# Designing an antibody Fv against TsaE

The target is tRNA threonylcarbamoyladenosine biosynthesis protein TsaE, from Eubacteriales.

Target sequence: MIGNNIGRNAKPDDVICLVGDLGVGKTIITKGIAEALRINENITSPTFTIVNEYEGVNLNLYHFDTYRIVDENEMWEIGFEEYLYKKGICVIEWADTIKNLIPKNSIWIYIEKDLSKGEEYRKITIEN

Starting Fv, numbered sequentially along each chain: VH: QVQLVQSGAEVKKPGASVKVSCKASGYTSDNYLMNWVRQAPGQGLEWMGLIEPASGKTNYAQKLQGRVTMTTDTSTSTAYMELRSLRSDDTAVYYCARLDLDTNDLYWGQGTLVTVSS VL: DIQMTQSPSSLSASVGDRVTITCKASQNIRNFLGWYQQKPGKAPKRLIYSGKYLESGVPSRFSGSGSGTEFTLTISNLQPEDFATYYCQQSDIFQWTFGQGTKLEIK

Folding the sequences together gives this model.
């Protein structure tokens, strides 16, 4: 639900940062965004490719997974700065690993499990 | 429920190759990593590497670089691990282990005994 | 590569005891630590992931703690089915390393 709402309201050069442990639902949010952008391709975490590009009807999706990034120069090697201005939406899983590279006006979404409230419970915190 | 069924036990001579299969049934998705882990008799667990089926990318344990190849066939939901130039210390039970990247669920195959002897 | 040092390598305990197994990483692995149980002739079974979260169906007498470089598995009120070999496993950057194992035997 939150992913679809983000995708419907997406504007060129929006940056959405997703933070949370493996399995909390980061890629599920990305799939919701892609659905709203009318992307029919299968969305998977680009764990080893770092970025996957998807063509939407009006707005492209640039899906990042920065989990394995230990040196910010790795992001420059893939041309990260160019993606920020390609008039698409950037969705960055594990964005806290490259926090210094993230534009100040980006949207940060934190997803946490709390097993005391059930296996399916998620606490979602949004910061602009 | 995901179940992983591996190919049967194999006996090989030194210098040969072995290819172990791991077929998934039940719910399947492209957003997973297939790991391979082996265990020599009486020893601990040794990670061999993984493959990301969505991209075809692999990451092999440094000790096994050059001797191992991991592949997938998405049409049959089957992963393969091939180990070449076998030595007697490659005798082990070989496991596939499927990690779902959306749920963090982890499923193991039943294991495949590979015995390398002259 | 990240090295995982597990202690003790074996221990003996009685039903009803509390035992603790420690795992140290050669570098910070954040919270990417799993604990596994293995019985003879069986595949390993993950009990705990991300250092502290119990897998579905794992009894609450199992608990995990720690972060960074030092992690602990605690088993309270040992039951006969808990006698097995236990492994810690780091998964930071999806490059797995297992500890050498701890054999928990009935006294």
């Amino acid at each position: 639900m939150i992913g679809n709402n983000i995708g419907r309201n997406a504007k060129p050069d929006d940056v959405i940062c997703l933070v949370g442990d493996l399995g909390v639902g980061k890629t599920i949010i990305t799939k919701g965004i892609a659905e709203a952008l009318r992307i029919n391709e299968n969305i998977t975490s680009p764990t080893f490719t770092i970025v996957n590009e998807y063509e939407g009807v009006n707005l492209n999706l640039y899906h990042f997974d920065t989990y394995r990034i230990v040196d910010e120069n790795e992001m420059w090697e893939i041309g990260f700065e160019e993606y920020l201005y390609k008039k698409g939406i950037c969705v960055i899983e594990w964005a806290d690993t490259i926090k210094n590279l993230i534009p100040k006006n980006s949207i940060w979404i934190y997803i946490e499990k709390d097993l005391s409230k059930g296996e399916e419970y998620r606490k979602i915190t949004i910061e602009n | 429920q995901v179940q992983l069924v591996q190919s049967g036990a194999e006996v090989k001579k030194p210098g040969a190759s072995v290819k172990v299969s791991c077929k998934a049934s039940g719910y399947t998705s492209d957003n997973y990593l297939m790991n391979w882990v082996r265990q020599a008799p009486g020893q601990g667990l040794e990670w061999m590497g993984l493959i990301e089926p969505a991209s075809g990318k692999t990451n092999y344990a440094q000790k096994l670089q050059g001797r191992v190849t991991m592949t997938t066939d998405t049409s049959t939901s089957t992963a393969y691990m091939e180990l070449r130039s076998l030595r007697s210390d490659d005798t082990a039970v070989y496991y596939c282990a499927r990690l779902d990247l959306d749920t963090n669920d982890l499923y193991w195959g039943q294991g495949t005994l590979v015995t390398v002897s002259s | 590569d990240i090295q995982m040092t597990q202690s003790p390598s074996s221990l003996s305990a009685s039903v009803g005891d509390r035992v603790t197994i420690t795992c140290k990483a050669s570098q910070n692995i954040r919270n990417f630590l799993g604990w596994y149980q293995q019985k003879p002739g069986k595949a390993p079974k993950r009990l705990i992931y991300s250092g502290k979260y119990l897998e579905s169906g794992v009894p609450s007498r199992f608990s995990g703690s720690g972060s960074g470089t030092e992690f602990t598995l605690t088993i309270s009120n040992l039951q006969p089915e808990d006698f097995a070999t236990y492994y810690c496993q780091q998964s930071d950057i999806f490059q797995w390393t297992f500890g050498q194992g701890t054999k928990l035997e009935i006294k």

All structures and binding outcomes here are computed predictions, not measurements.

## Heavy-chain D30→N

Heavy-chain D30, in CDR-H1, hydrogen-bonds to target N42. Would changing it to asparagine leave binding unaffected?

No, predicted binding drops, and the complex cannot be modelled reliably. Asparagine keeps the shape but loses the charge, so the carboxylate may matter.

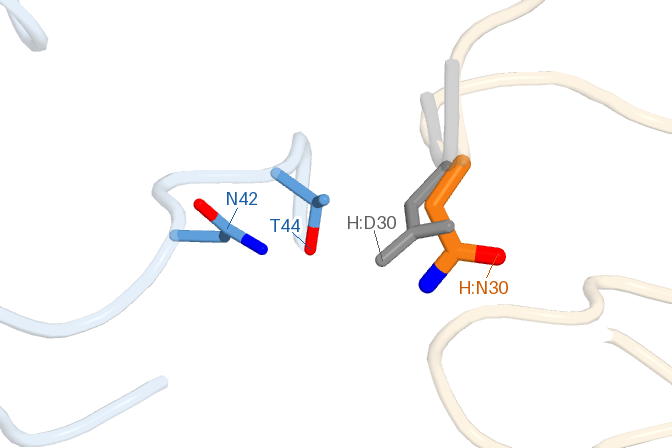
Heavy-chain D30→N near target N42 and T44, with the old side chain gray, the new one orange and target residues blue. These views use one predicted model apiece and draw its polar contacts as dashes; the text goes by what most predictions agree on, which may be fewer bonds.

## Light-chain I93→L

Light-chain I93, in CDR-L3, rests against target R68, and its backbone hydrogen-bonds to Y67 and R68. How does leucine compare?

It is predicted to bind comparably, so the starting design stays. Leucine gives up R68 but packs against Y67 and keeps that backbone bond, apparently an even trade.

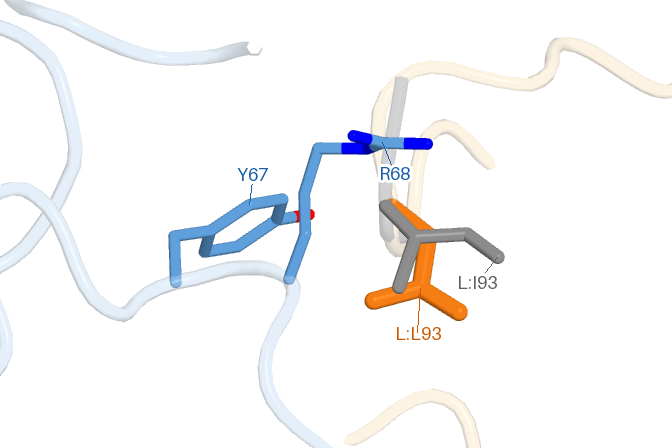
Light-chain I93→L near target Y67 and R68.

## Heavy-chain K57→N / light-chain F94→L

Heavy-chain K57, in CDR-H2, lies against target F48 and T49. Light-chain F94, in CDR-L3, touches target L22, T47 and Y67. Are these replacements likely to make the binder stickier?

Yes, likely stickier, and both carry forward. Heavy-chain N57 keeps only F48, while light-chain L94 trades L22 for F48 and R68. A flexible aliphatic side chain may fit among these rings better, though either replacement could be responsible.

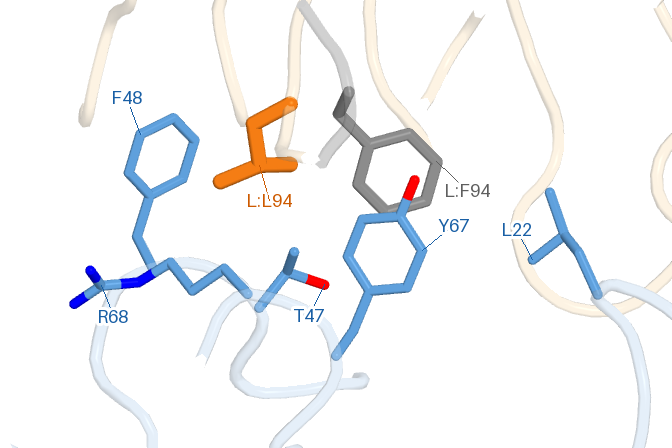
Light-chain F94→L near target L22, T47, F48, Y67 and R68.

## Heavy-chain L101→Q / N104→M

Both CDR-H3 residues press against target L22. What do glutamine and methionine do to affinity?

Predicted affinity falls sharply. Heavy-chain Q101 leaves L22 to hydrogen-bond with T47, and M104 touches L22 and G23. Light-chain F32 gains contact with L22, but I93 loses its backbone bond to Y67. Lost hydrophobic cover at 101 or crowding at 104 could explain the decline.

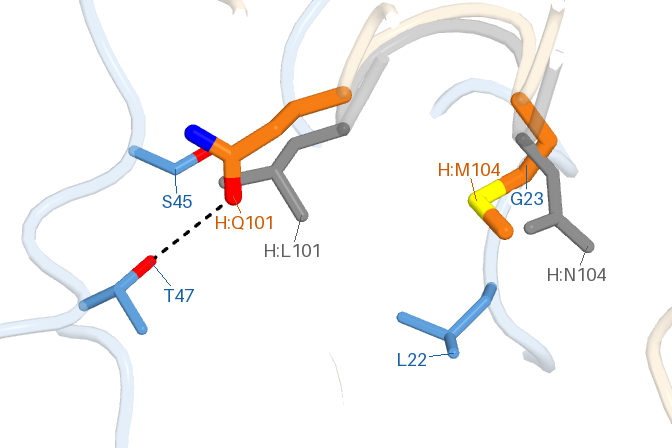
Heavy-chain L101→Q / N104→M near target L22, G23, S45 and T47.

## Heavy-chain E52→D / light-chain I93→V

In the best design so far, heavy-chain E52, in CDR-H2, leans on target F48, and the light-chain I93 backbone bonds to Y67. Is shortening both an improvement or a regression?

A predicted regression. Heavy-chain D52 still meets F48, but light-chain V93 only grazes Y67. Losing that backbone bond may outweigh a new hydrogen bond between light-chain S50 and target D21.

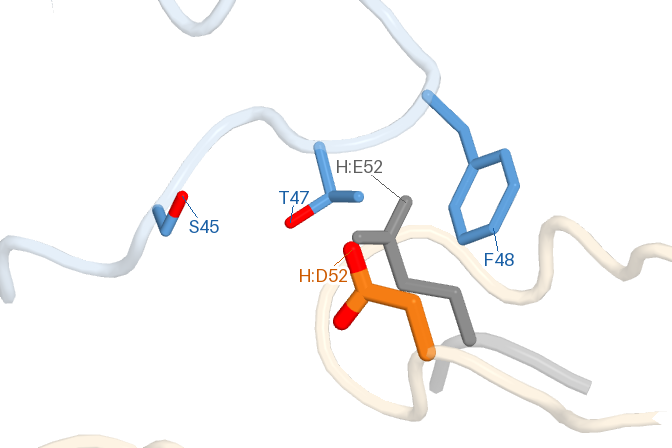
Heavy-chain E52→D near target S45, T47 and F48.

## Heavy-chain E52→K / light-chain L33→F

Heavy-chain E52 touches target F48, while light-chain L33, in CDR-L1, makes no lasting target contact. Is this candidate a stronger binder?

Yes, it is predicted to be stronger, and both replacements stay. Heavy-chain K52 keeps F48 and hydrogen-bonds to T44 and the S45 backbone, while heavy-chain N31 gains a bond to T44. Lysine's reach and hydrogen-donating tip plausibly suit this polar loop. Light-chain F33 has no steady contact either, but could help indirectly.

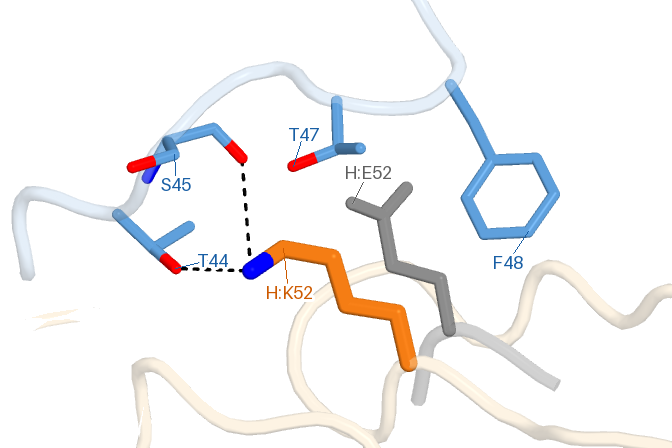
Heavy-chain E52→K near target T44, S45, T47 and F48.

## Light-chain R30→W

Light-chain R30, in CDR-L1, hydrogen-bonds to the backbone of target Y67. Would tryptophan leave binding unchanged?

No, predicted binding drops steeply, and no dependable arrangement of the complex emerges. A rigid indole probably cannot reach the backbone as arginine's long, flexible side chain does.

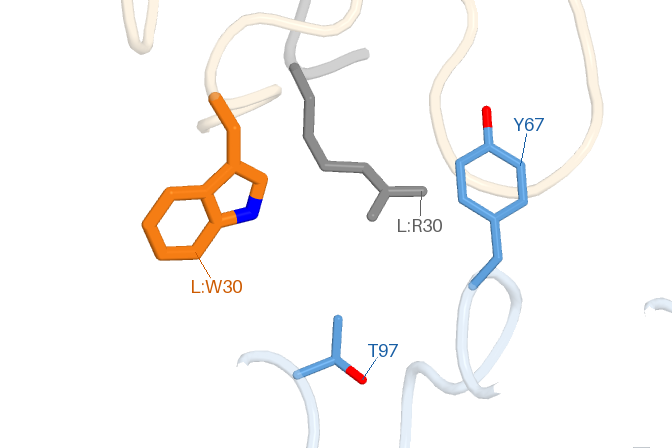
Light-chain R30→W near target Y67 and T97.

## Heavy-chain N57→S / light-chain L94→W

Heavy-chain N57 touches target F48, and light-chain L94 nestles against T47, F48 and Y67. How does this candidate compare with the best design so far?

It is predicted to bind far worse, and its placement is uncertain. Serine may be too short to meet F48, or tryptophan too large for leucine's space.

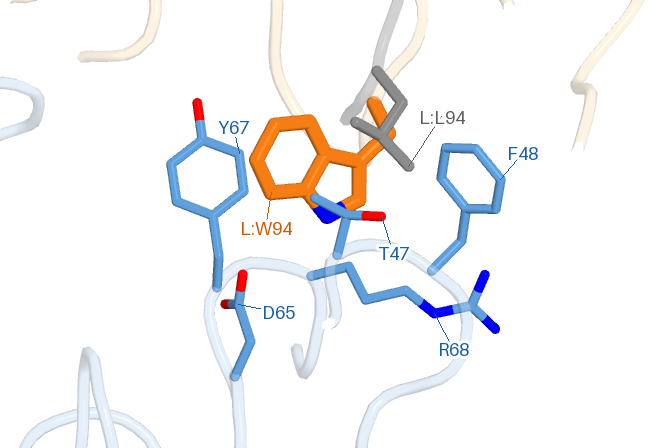
Light-chain L94→W near target T47, F48, D65, Y67 and R68.

## Heavy-chain D30→L

At this stage heavy-chain D30 only brushes target N42, I43 and T44. Is leucine likely to make the binder stickier?

No, likely less sticky. Leucine merely skims T44. Heavy-chain K52 gains a hydrogen bond to S45, but both it and heavy-chain N31 lose theirs to T44. Aspartate may help organize this polar network despite its light contact.

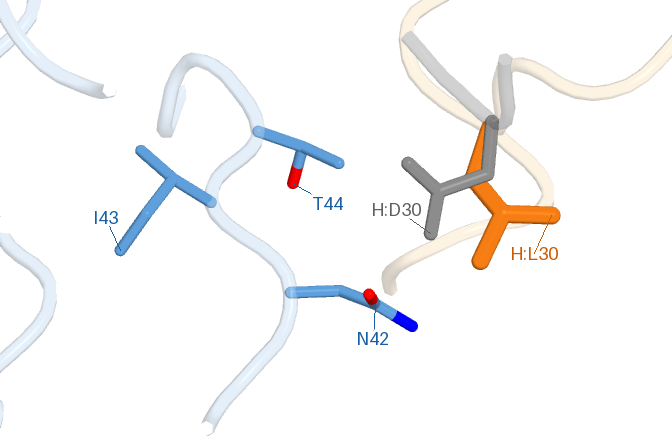
Heavy-chain D30→L near target N42, I43 and T44.

## Heavy-chain N57→W

Heavy-chain N57 sits against target F48. How does tryptophan affect affinity?

Predicted affinity decreases greatly, with no trustworthy model of the complex. Aromatic rings can stack, but this site may lack room for one so broad.

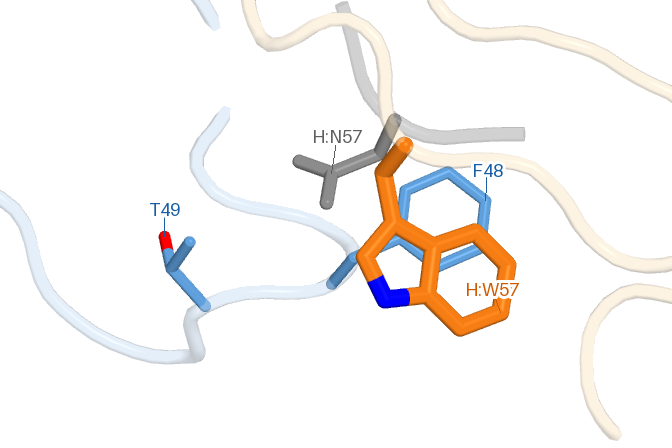
Heavy-chain N57→W near target F48 and T49.

## Heavy-chain N104→A

Heavy-chain N104 contacts target L22. Is alanine a step forward or back?

A predicted step forward, and it carries on into the next candidates. Alanine retains L22, heavy-chain L99 now touches it too, and light-chain Y53 packs against and hydrogen-bonds to target D21. A small nonpolar side chain probably lets its neighbors settle closer to this loop.

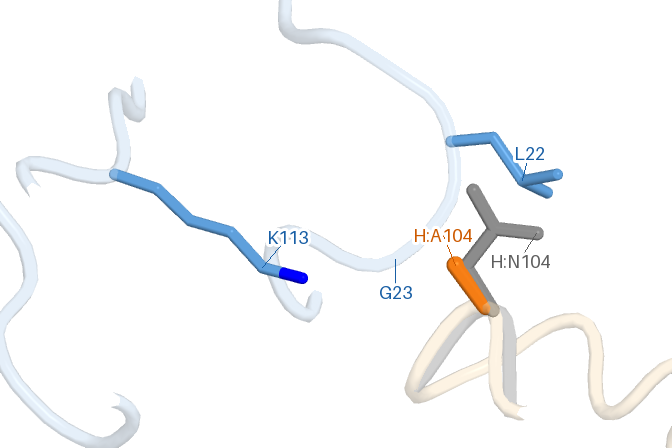
Heavy-chain N104→A near target L22, G23 and K113.

## Heavy-chain A104→Y / light-chain L94→Y

Heavy-chain A104 touches target L22. Light-chain L94 contacts T47, F48, Y67 and R68, with a backbone bond to Y67. Do two tyrosines make a stronger binder?

No, the prediction is much weaker. Heavy-chain Y104 keeps L22, and light-chain Y94 keeps its packing but swaps the Y67 bond for one to the T47 backbone. Heavy-chain K52 gains T47 and light-chain I93 gains L22. However, heavy-chain L99 and L101 leave L22, and light-chain Y53 stops packing against D21, suggesting that added bulk displaces useful neighbors.

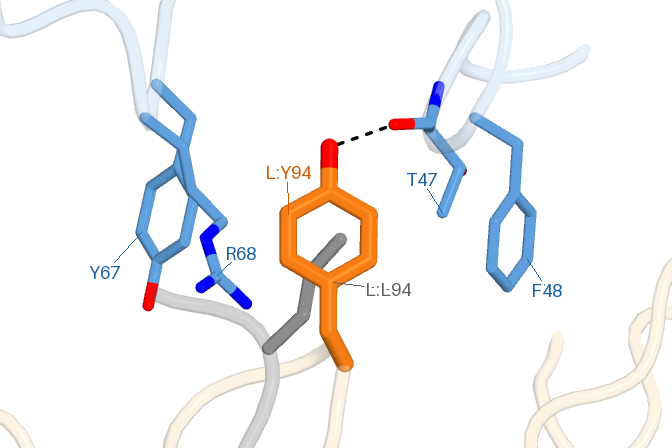
Light-chain L94→Y near target T47, F48, Y67 and R68.

## Heavy-chain K52→E / light-chain L94→H

Heavy-chain K52 bonds to target T44 and S45 and touches F48. Light-chain L94 sits among T47, F48, Y67 and R68, its backbone bonded to Y67. Would binding be unaffected by these replacements?

No, it is expected to drop. Heavy-chain E52 retains only F48, and heavy-chain N31 loses its T44 bond. Light-chain H94 keeps the packing but bonds to T47 instead of Y67. This fits a role for lysine, though histidine may share the cost.

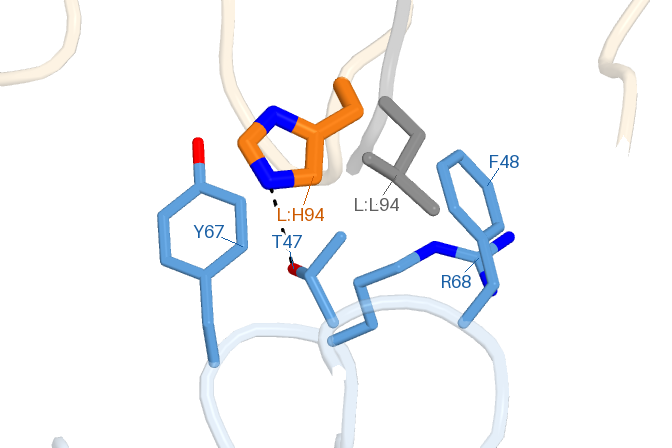
Light-chain L94→H near target T47, F48, Y67 and R68.

## Heavy-chain D30→S / L101→M

Heavy-chain D30 now hydrogen-bonds to target N42, and L101 lies against L22. How does this candidate compare with the best design so far?

It is predicted to bind worse. Heavy-chain S30 makes only faint contact with N42, I43 and T44, while M101 keeps L22. Light-chain I93 and L94 both lose their backbone bonds to Y67. These losses may explain the decline, but neither replacement can be singled out.

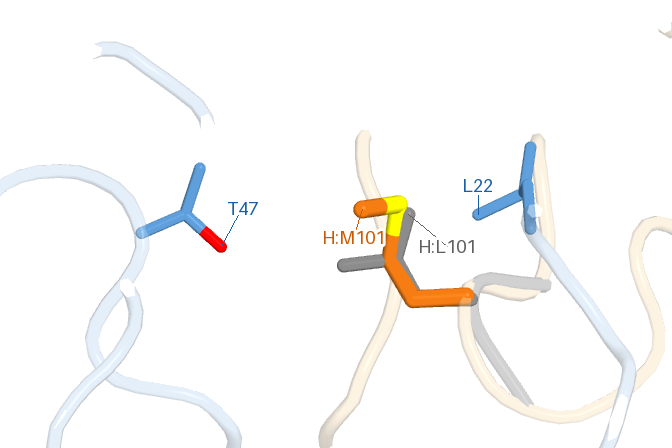
Heavy-chain L101→M near target L22 and T47.

## What TsaE wants from a binder

The best design overall combines heavy-chain E52→K / K57→N / N104→A with light-chain L33→F / F94→L. It is predicted to bind far better than the start, with a confidently modelled interface.

Final sequence: VH: QVQLVQSGAEVKKPGASVKVSCKASGYTSDNYLMNWVRQAPGQGLEWMGLIKPASGNTNYAQKLQGRVTMTTDTSTSTAYMELRSLRSDDTAVYYCARLDLDTADLYWGQGTLVTVSS VL: DIQMTQSPSSLSASVGDRVTITCKASQNIRNFFGWYQQKPGKAPKRLIYSGKYLESGVPSRFSGSGSGTEFTLTISNLQPEDFATYYCQQSDILQWTFGQGTKLEIK

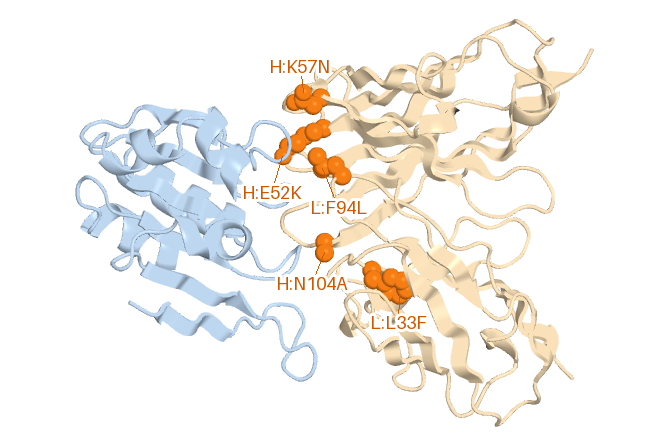
The final complex, with the target pale blue, the binder pale orange and side chains that differ from the start as orange spheres.

Around target L22, the predictions favor compact hydrophobic cover from heavy-chain L99, L101 and A104. Along target N42, T44 and S45, they favor hydrogen bonding from heavy-chain D30, N31 and K52. At target F48 and Y67, they favor moderate size at heavy-chain N57 and light-chain L94, with light-chain R30 reaching the Y67 backbone and the CDR-L3 backbone also bonding to Y67. Light-chain 93 accepts isoleucine or leucine.

Other modelled contacts were never varied directly, including heavy-chain D102's salt bridge to target K31, light-chain F32 against Y67 and W94, and light-chain N31 and Y53 bonding to D21.

The predictions argue against replacing heavy-chain D30 or adding bulk at heavy-chain 57 or 104 or light-chain 30 or 94. Every candidate introducing tryptophan or tyrosine fares far worse, although the evidence against bulk at 94 and 104 comes only from paired replacements.